At the edge of this site, a tyrosine sits beside a proline on a loop of the target, the colanic acid capsular biosynthesis activation protein from Proteus mirabilis. Nearby, strands and helices contribute leucines, isoleucines, cysteines and a phenylalanine to a largely nonpolar surface. Every structure and outcome here was a computational prediction, and none came from an assay.

The target sequence, possibly one domain of the protein: MKILIIDECYFTRNGIRHFFLKKNVRHEIIDMSSIEEANHYINNSMPDIIFIDLTKYCREVAHCQHLQYFFSLTQECRLYLYIDANYPDKDRPIALTNNCFILAKRVLPWVLERTSTLTSRCQVFFPHL

The starting design, a 63-residue minibinder: GSRKMSKDELIKQLKKVGKAILEMPKKERKIPFEALLLAAKIALKVYFNEEVPKELLDLGKKV

Backbone model:
């Protein structure tokens, strides 16, 4: 699978990267520190899964258009939005749609365990409708 | 096909999460609620071409 990670924190990006590579060394992992940089990358290649640290962006109105683009891709990829803060629910991501989720950063290990076992984009983007 | 979340289900979920944030200590509410509102605004616009309902915005006044 192709995984895109957008997070200013090097340690978080590296932690996610190593989690995926430990399960399958053939995972293609691209990590970037900014959402603007990631828009340029996506024009070249569509990822299967996108992780975005939303913490910085939820305080800055100018990021709405960049995020809107990533939300528009959720018909073809899975989007995980996480924040470095508590959320009232729990140890699970909150589904906004079938392919768009929001979660506290502490929930990442749960998500990584379930997503790192996915073997192909077809299983992610061709649900039997 | 696979079951997609409807607009009404999304709004119900967003209100549920918003109300649950108000049960958190007041000093911990701001970041989760701002993230919720940003995601709600974009998801409702992108997926359903809708605006954020006033009830959800009014919850923000209590944050």
């Amino acid at each position: 699978m192709k995984i895109l990670i957008i997070d200013e924190c090097y340690f978080t990006r590296n932690g996610i990267r190593h989690f995926f590579l430990k399960k399958n060394v053939r995972h293609e992992i691209i990590d970037m520190s900014s959402i603007e940089e990631a828009n340029h990358y996506i024009n070249n290649s569509m990822p299967d899964i996108i992780f975005i640290d939303l913490t910085k962006y939820c305080r800055e109105v100018a990021h709405c258009q960049h995020l809107q683009y990533f939300f528009s891709l959720t018909q073809e990829c899975r989007l995980y939005l996480y924040i470095d803060a508590n959320y009232p629910d729990k140890d699970r991501p909150i589904a906004l749609t079938n392919n768009c989720f929001i979660l506290a950063k502490r929930v990442l290990p749960w998500v990584l365990e379930r997503t790192s076992t996915l073997t192909s984009r077809c299983q992610v983007f061709f649900p039997h409708l | 096909g696979s079951r997609k979340m409807s607009k009404d289900e999304l709004i119900k979920q967003l209100k549920k999460v918003g109300k649950a944030i108000l049960e958190m200590p007041k000093k911990e509410r701001k970041i989760p609620f701002e993230a919720l509102l940003l995601a709600a605004k974009i998801a409702l616009k992108v997926y359903f071409n809708e605006e954020v309902p006033k009830e959800l915005l009014d919850l923000g006044k209590k944050v």

The binder's first helix lay along the target's loops around Y87, P88 and I94. Its second ran from the target's A85 past C58 and L67 to F71. A script chose the changes, making each variant from the best design so far and comparing the two.

## Variant 1: position 10

We began with L to K at position 10, where a leucine in the binder's first helix rested against the target's L96. By the model, this variant was less likely to bind. The lysine reached the target's T97 instead, while the binder's M5 lost the target's L96 and its V17 lost the target's Y87. A charged side chain was probably a poor substitute in a nonpolar cluster.

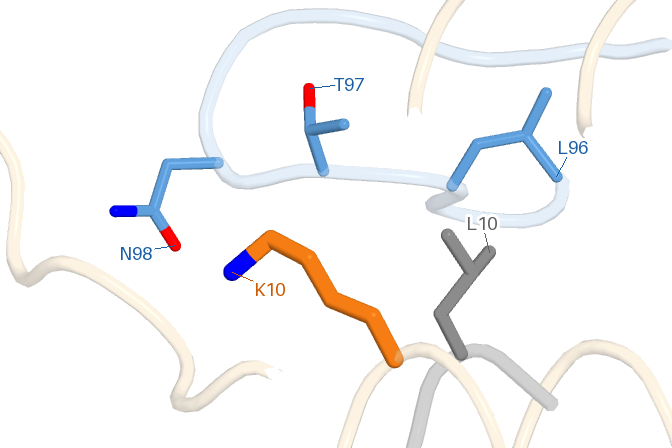
L to K at position 10, with the old side chain gray, the new one orange, and the target's L96, T97 and N98 blue. Here and below, any dashes link polar atoms that lie close in one sampled model; the text follows the consensus of the predictions, so the two can differ.

## Variant 2: position 21

Next came I to E at position 21, also in the first helix, where the isoleucine lay against the target's P88. The model judged the result far less likely to bind and could not place it reliably. A proline ring offers nothing to compensate a carboxylate for lost water, which may explain the cost.

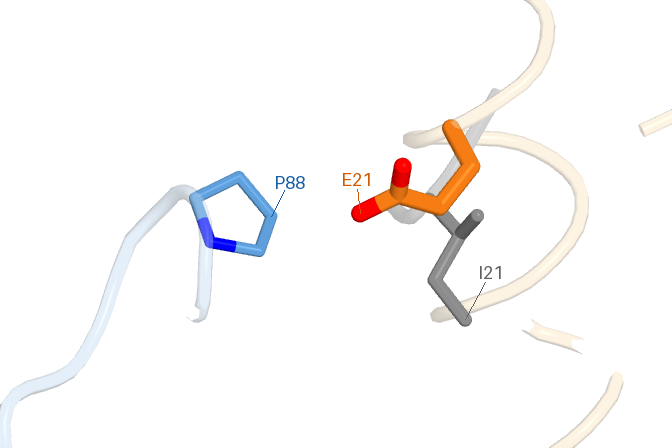
I to E at position 21, with the target's P88.

## Variant 3: position 32

On the second helix, the change was P to L at position 32. This proline nestled against the target's I83, A85 and Y87. Predicted binding became far less likely, and no dependable arrangement emerged. Leucine is also nonpolar, so the loss may have reflected proline's compact shape or its restraint on the backbone.

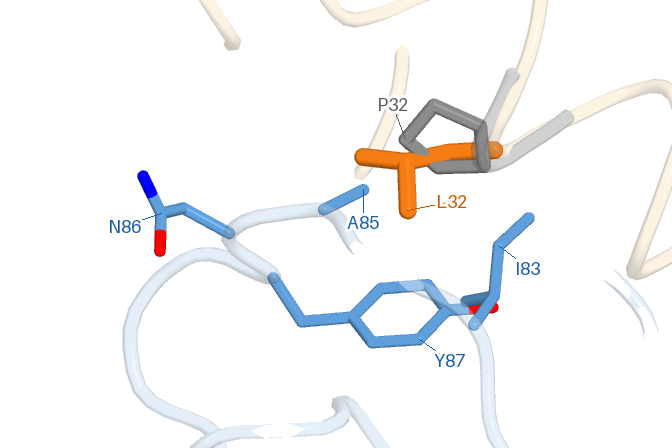
P to L at position 32, with the target's I83, A85, N86 and Y87.

## Variant 4: position 21

I to W at position 21 put a large aromatic ring in place of the isoleucine touching the target's P88. This design was much less likely to bind, according to the model, and its position on the target was uncertain. Aromatic rings often stack well on proline, but there may have been too little room here.

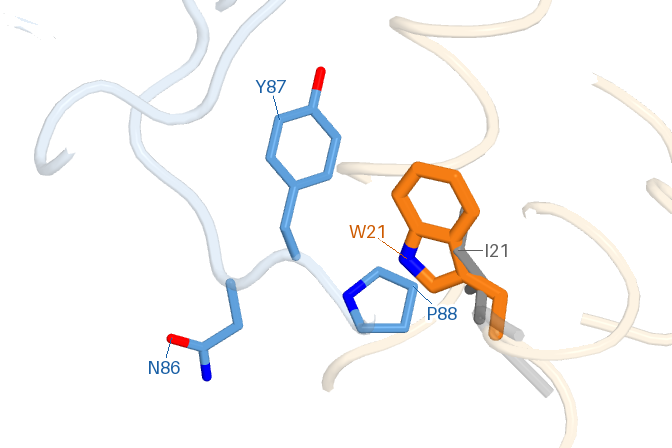
I to W at position 21, with the target's N86, Y87 and P88.

## Variant 5: position 32

With P to T at position 32, we returned to the proline beside the target's I83, A85 and Y87. The modelled chance of binding fell. Threonine kept the target's I83 and Y87 and formed a hydrogen bond to the backbone of its N86, but both it and the binder's I31 lost the target's A85. The small side chain apparently fitted, yet the new bond did not make up for losing proline.

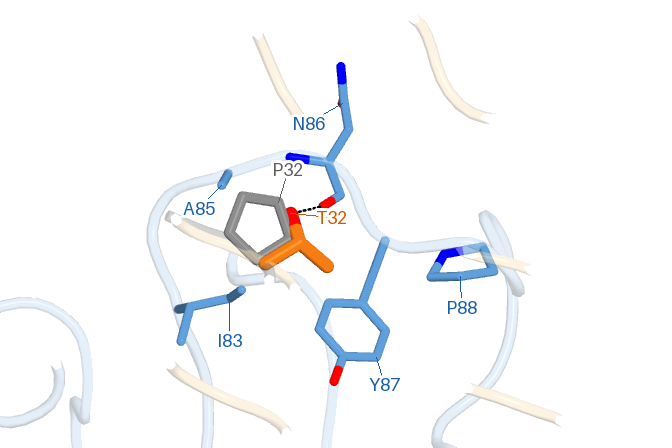
P to T at position 32, with the target's I83, A85, N86 and Y87.

## Variant 6: positions 21 and 43

This variant combined I to M at position 21 with A to P at position 43. The isoleucine touched the target's P88, while the alanine, in the second helix, had no lasting contact. Together they left the design far less likely to bind in the model.

Methionine touched the target's Y87 and P88, and proline its T97. However, the binder's M5 lost the target's L96, its M24 and E28 lost the target's N86, and its K16 approached the target's similarly charged K90. Proline may have distorted the helix, though neither change was tested alone.

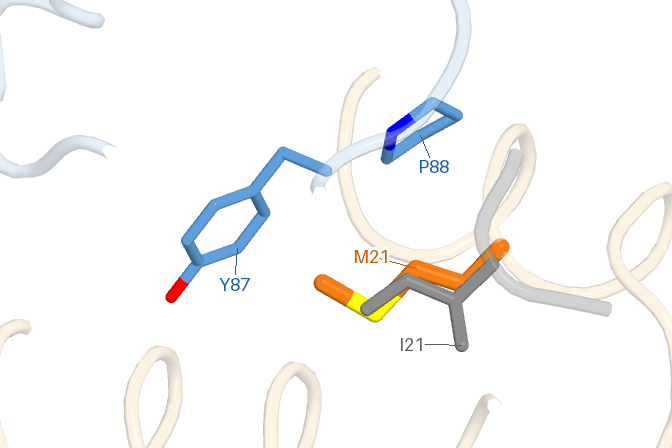
I to M at position 21, with the target's Y87 and P88.

## Variant 7: position 17

V to A at position 17 shortened a first-helix side chain that met the target's Y87 and I94. The model rated binding less likely. Alanine only grazed the target's I94, suggesting that valine's branches had filled useful space.

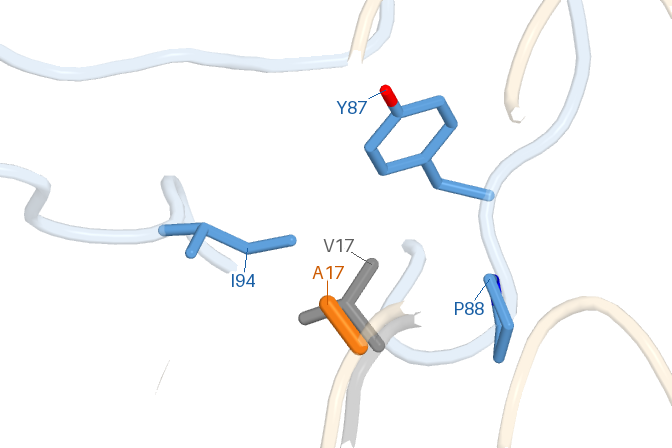
V to A at position 17, with the target's Y87, P88 and I94.

## Variant 8: positions 4 and 38

Here K to T at position 4 accompanied L to I at position 38. The lysine, on the binder's opening loop, brushed the target's N98; the leucine, in the second helix, lay against its Y57, C58 and L67. By the model, the variant was about as likely to bind as before, and it was not kept. Threonine still brushed the target's N98, while isoleucine settled against its L54 and C58. This patch seemed to tolerate another nonpolar shape of equal size.

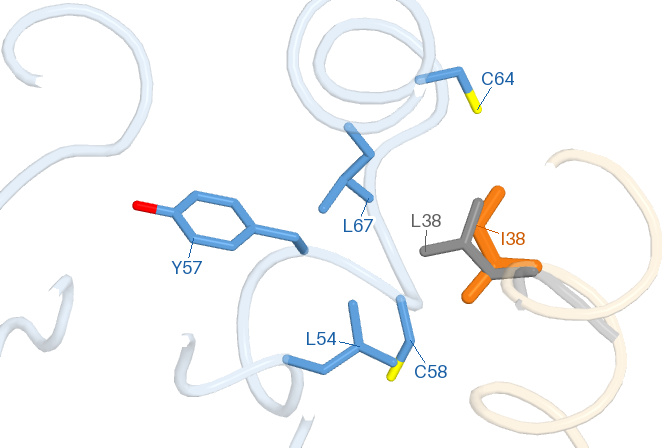
L to I at position 38, with the target's L54, Y57, C58 and L67.

## Variant 9: position 36

L to V at position 36 altered a second-helix residue that only skimmed the target's Y87. Binding was predicted to be less likely. Valine made fuller contact with that tyrosine, but the binder's V17 lost it, its M5 lost the target's L96, and its E28 lost a hydrogen bond to the target's N86. The leucine may have helped hold the binder's helices in position.

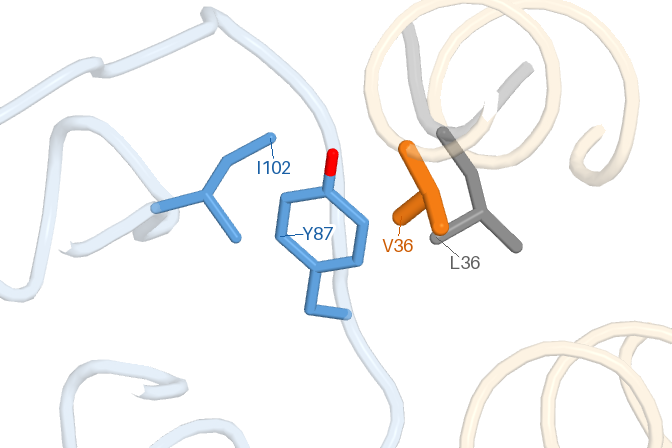
L to V at position 36, with the target's Y87 and I102.

## Variant 10: position 21

I to Y at position 21 again replaced the isoleucine against the target's P88. The model found this variant far less likely to bind, with no trustworthy placement. Taken with the other changes here, that suggested a need for isoleucine's compact, nonpolar shape.

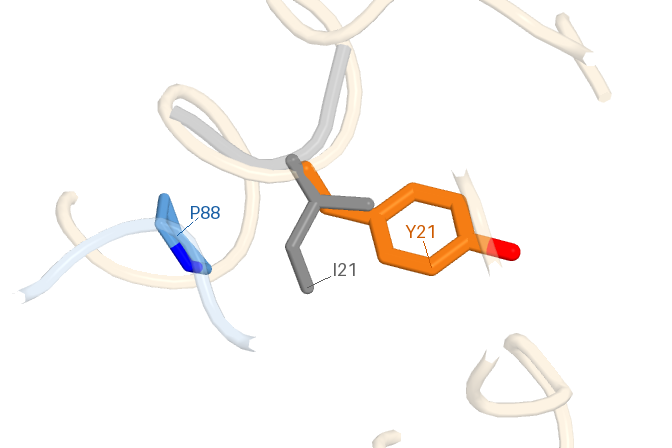
I to Y at position 21, with the variant laid onto the earlier design's pose beside the target's P88.

## Variant 11: position 35

A to V at position 35 enlarged a second-helix residue facing the target's C58 and I83. The design became less likely to bind, by the model. Valine kept those partners and added the target's L54, so the contacts alone did not explain the drop. Crowding, or valine's weaker preference for helices, could have contributed.

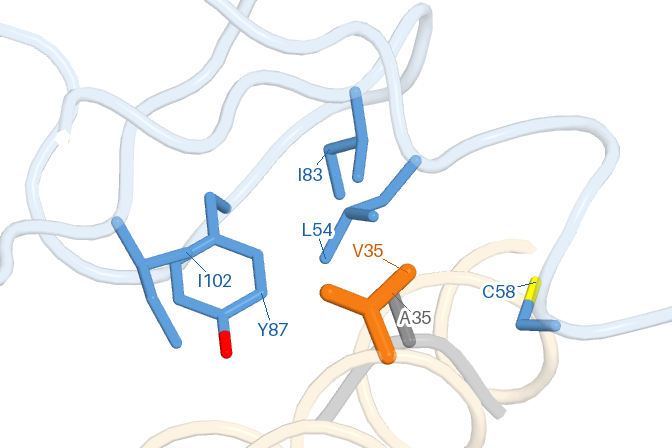
A to V at position 35, with the target's L54, C58 and I83.

## Variant 12: position 38

L to N at position 38 replaced the leucine lying on the target's Y57, C58 and L67. The predicted likelihood of binding dropped sharply, and the model could not settle on a complex. Asparagine is close to leucine in size but polar. Since isoleucine had been tolerated, nonpolar character was probably what mattered.

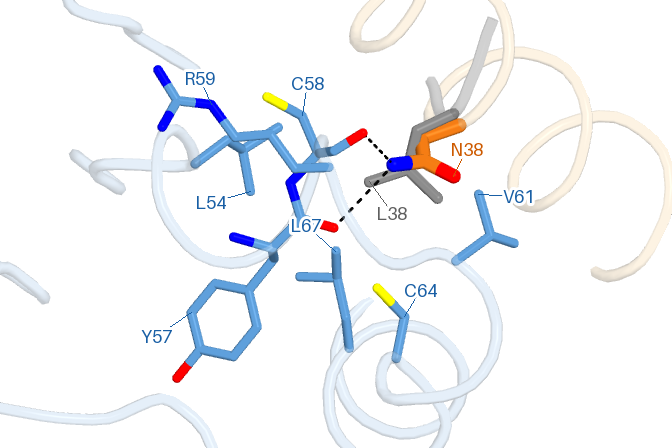
L to N at position 38, with the target's L54, Y57, C58 and L67.

## Variant 13: positions 31 and 32

I to W at position 31 came with P to F at position 32. Both original residues touched the target's A85, and the proline also met its I83 and Y87. In the model, the pair made binding much less likely.

Tryptophan spread onto the target's T55, C58, R59 and I83, and phenylalanine added its A104. Meanwhile, the binder's A20 and I21 lost the target's P88, and its M5 lost the target's L96. The added bulk may have levered the first helix away, although the effects of the two changes could not be separated.

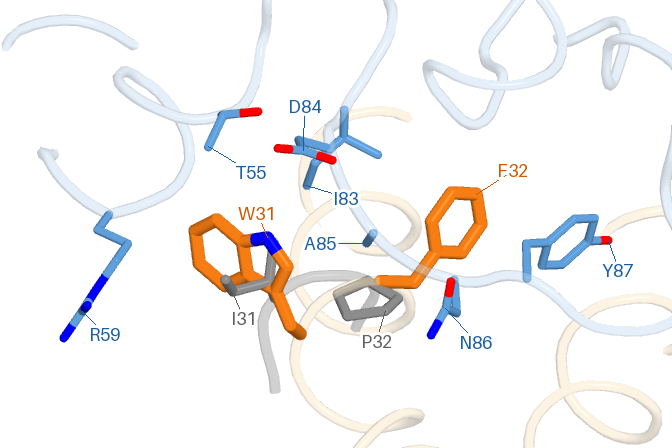
I to W at position 31 and P to F at position 32, with the target's T55, R59, I83, A85 and Y87.

## Variant 14: position 43

A to V at position 43 enlarged the second-helix alanine that had no consistent partner on the target. This variant was more likely to bind, by the model, and replaced the starting sequence as the best design so far. Valine lightly touched the target's T97 and C100, and the binder's Y47 gained a hydrogen bond to the backbone of the target's Q75. The larger side chain probably began to fill an empty space.

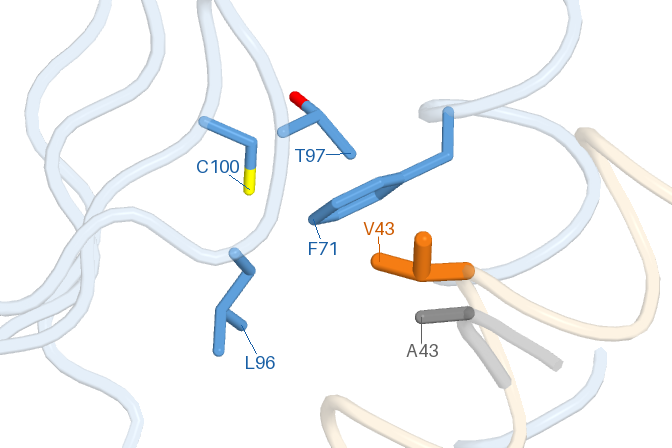
A to V at position 43, with the target's F71, L96, T97 and C100.

## Variant 15: position 5

With that valine in place, the next change was M to V at position 5, where the binder's opening loop touched the target's L96 and T97. The model favored binding more, so this change was also carried forward. Valine lay against the target's T97 and N98. A shorter, less flexible side chain may have suited the loop, but the shift in contacts offered no clear explanation.

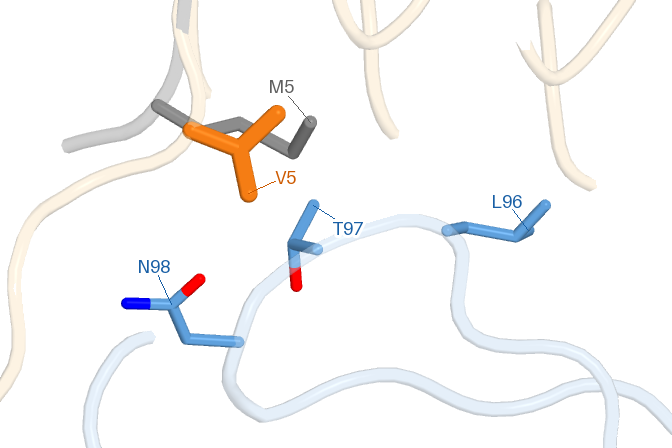
M to V at position 5, with the target's L96, T97 and N98.

## Variant 16: positions 1 and 43

G to N at position 1 was paired with V to L at position 43. The glycine had no lasting contact, and the valine just reached the target's F71, T97 and C100. Binding became more likely in the model, making this the best design so far.

Asparagine stayed clear of the target, while leucine fitted against its F71, L96 and C100. The binder's K45 gained the target's Q68, although its R3, L10 and Y47 lost the target's N98, L96 and T97, respectively. Fuller filling of the nonpolar pocket was a plausible reason, but no variant isolated the leucine.

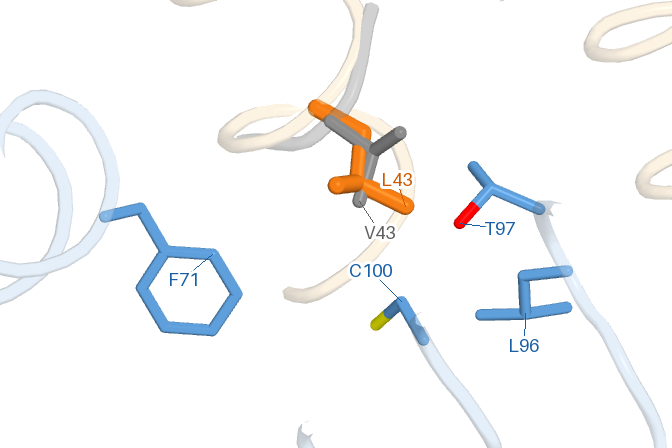
V to L at position 43, with the target's F71, L96, T97 and C100.

## Variant 17: position 46

V to F at position 46 changed a second-helix residue that sat among the target's Q68, F71, S72 and Q75. The model considered the result less likely to bind. Phenylalanine retained only the target's S72 and Q75; the binder's I42 and K45 lost the target's Q68, and its Y47 lost the target's Q75. The ring was probably too bulky to let the helices lie close.

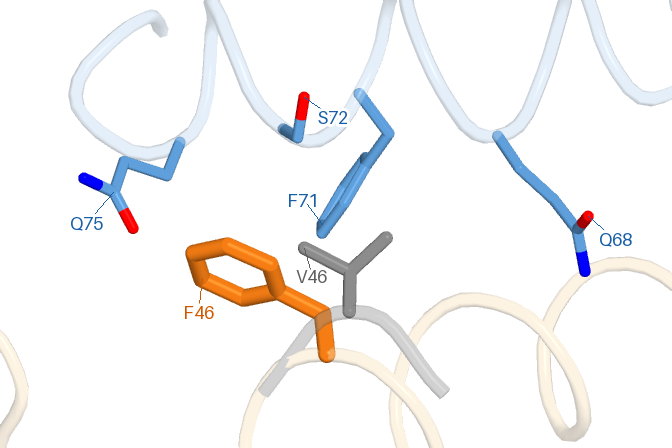
V to F at position 46, with the target's Q68, F71, S72 and Q75.

## What the target wanted

The best design overall was variant 16, which had a confidently predicted interface and was far more likely to bind than the start, by the model. It carried G to N at position 1, M to V at position 5 and A to L at position 43.

Its sequence: NSRKVSKDELIKQLKKVGKAILEMPKKERKIPFEALLLAAKILLKVYFNEEVPKELLDLGKKV

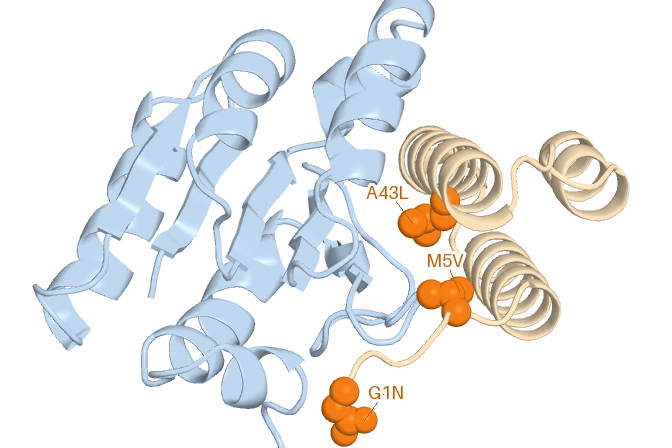
The final complex, with the target pale blue, the binder pale orange, and side chains that differ from the start as orange spheres.

The predictions favored closely fitted nonpolar side chains. Around the target's Y87 and P88, that meant the binder's V17, I21 and P32, with L36 in support. Against the target's C58 and its neighbors, they favored a small alanine at binder position 35 and leucine or isoleucine at 38. Toward the target's F71, they favored leucine at 43 and valine at 46, with valine at 5 beside the target's T97. Polar contacts bordered this core in the final model, including the binder's E28 hydrogen bond to the target's N86 and its E34 salt bridge to the target's R59, though neither binder residue was varied.

The predictions argued against charged or polar side chains at binder positions 10, 21 and 38, against aromatic rings at 21 and 46, and against giving up the proline at 32. Added contacts often came with losses elsewhere. Extra size was favored only at position 43, where the starting side chain had fallen short of the target.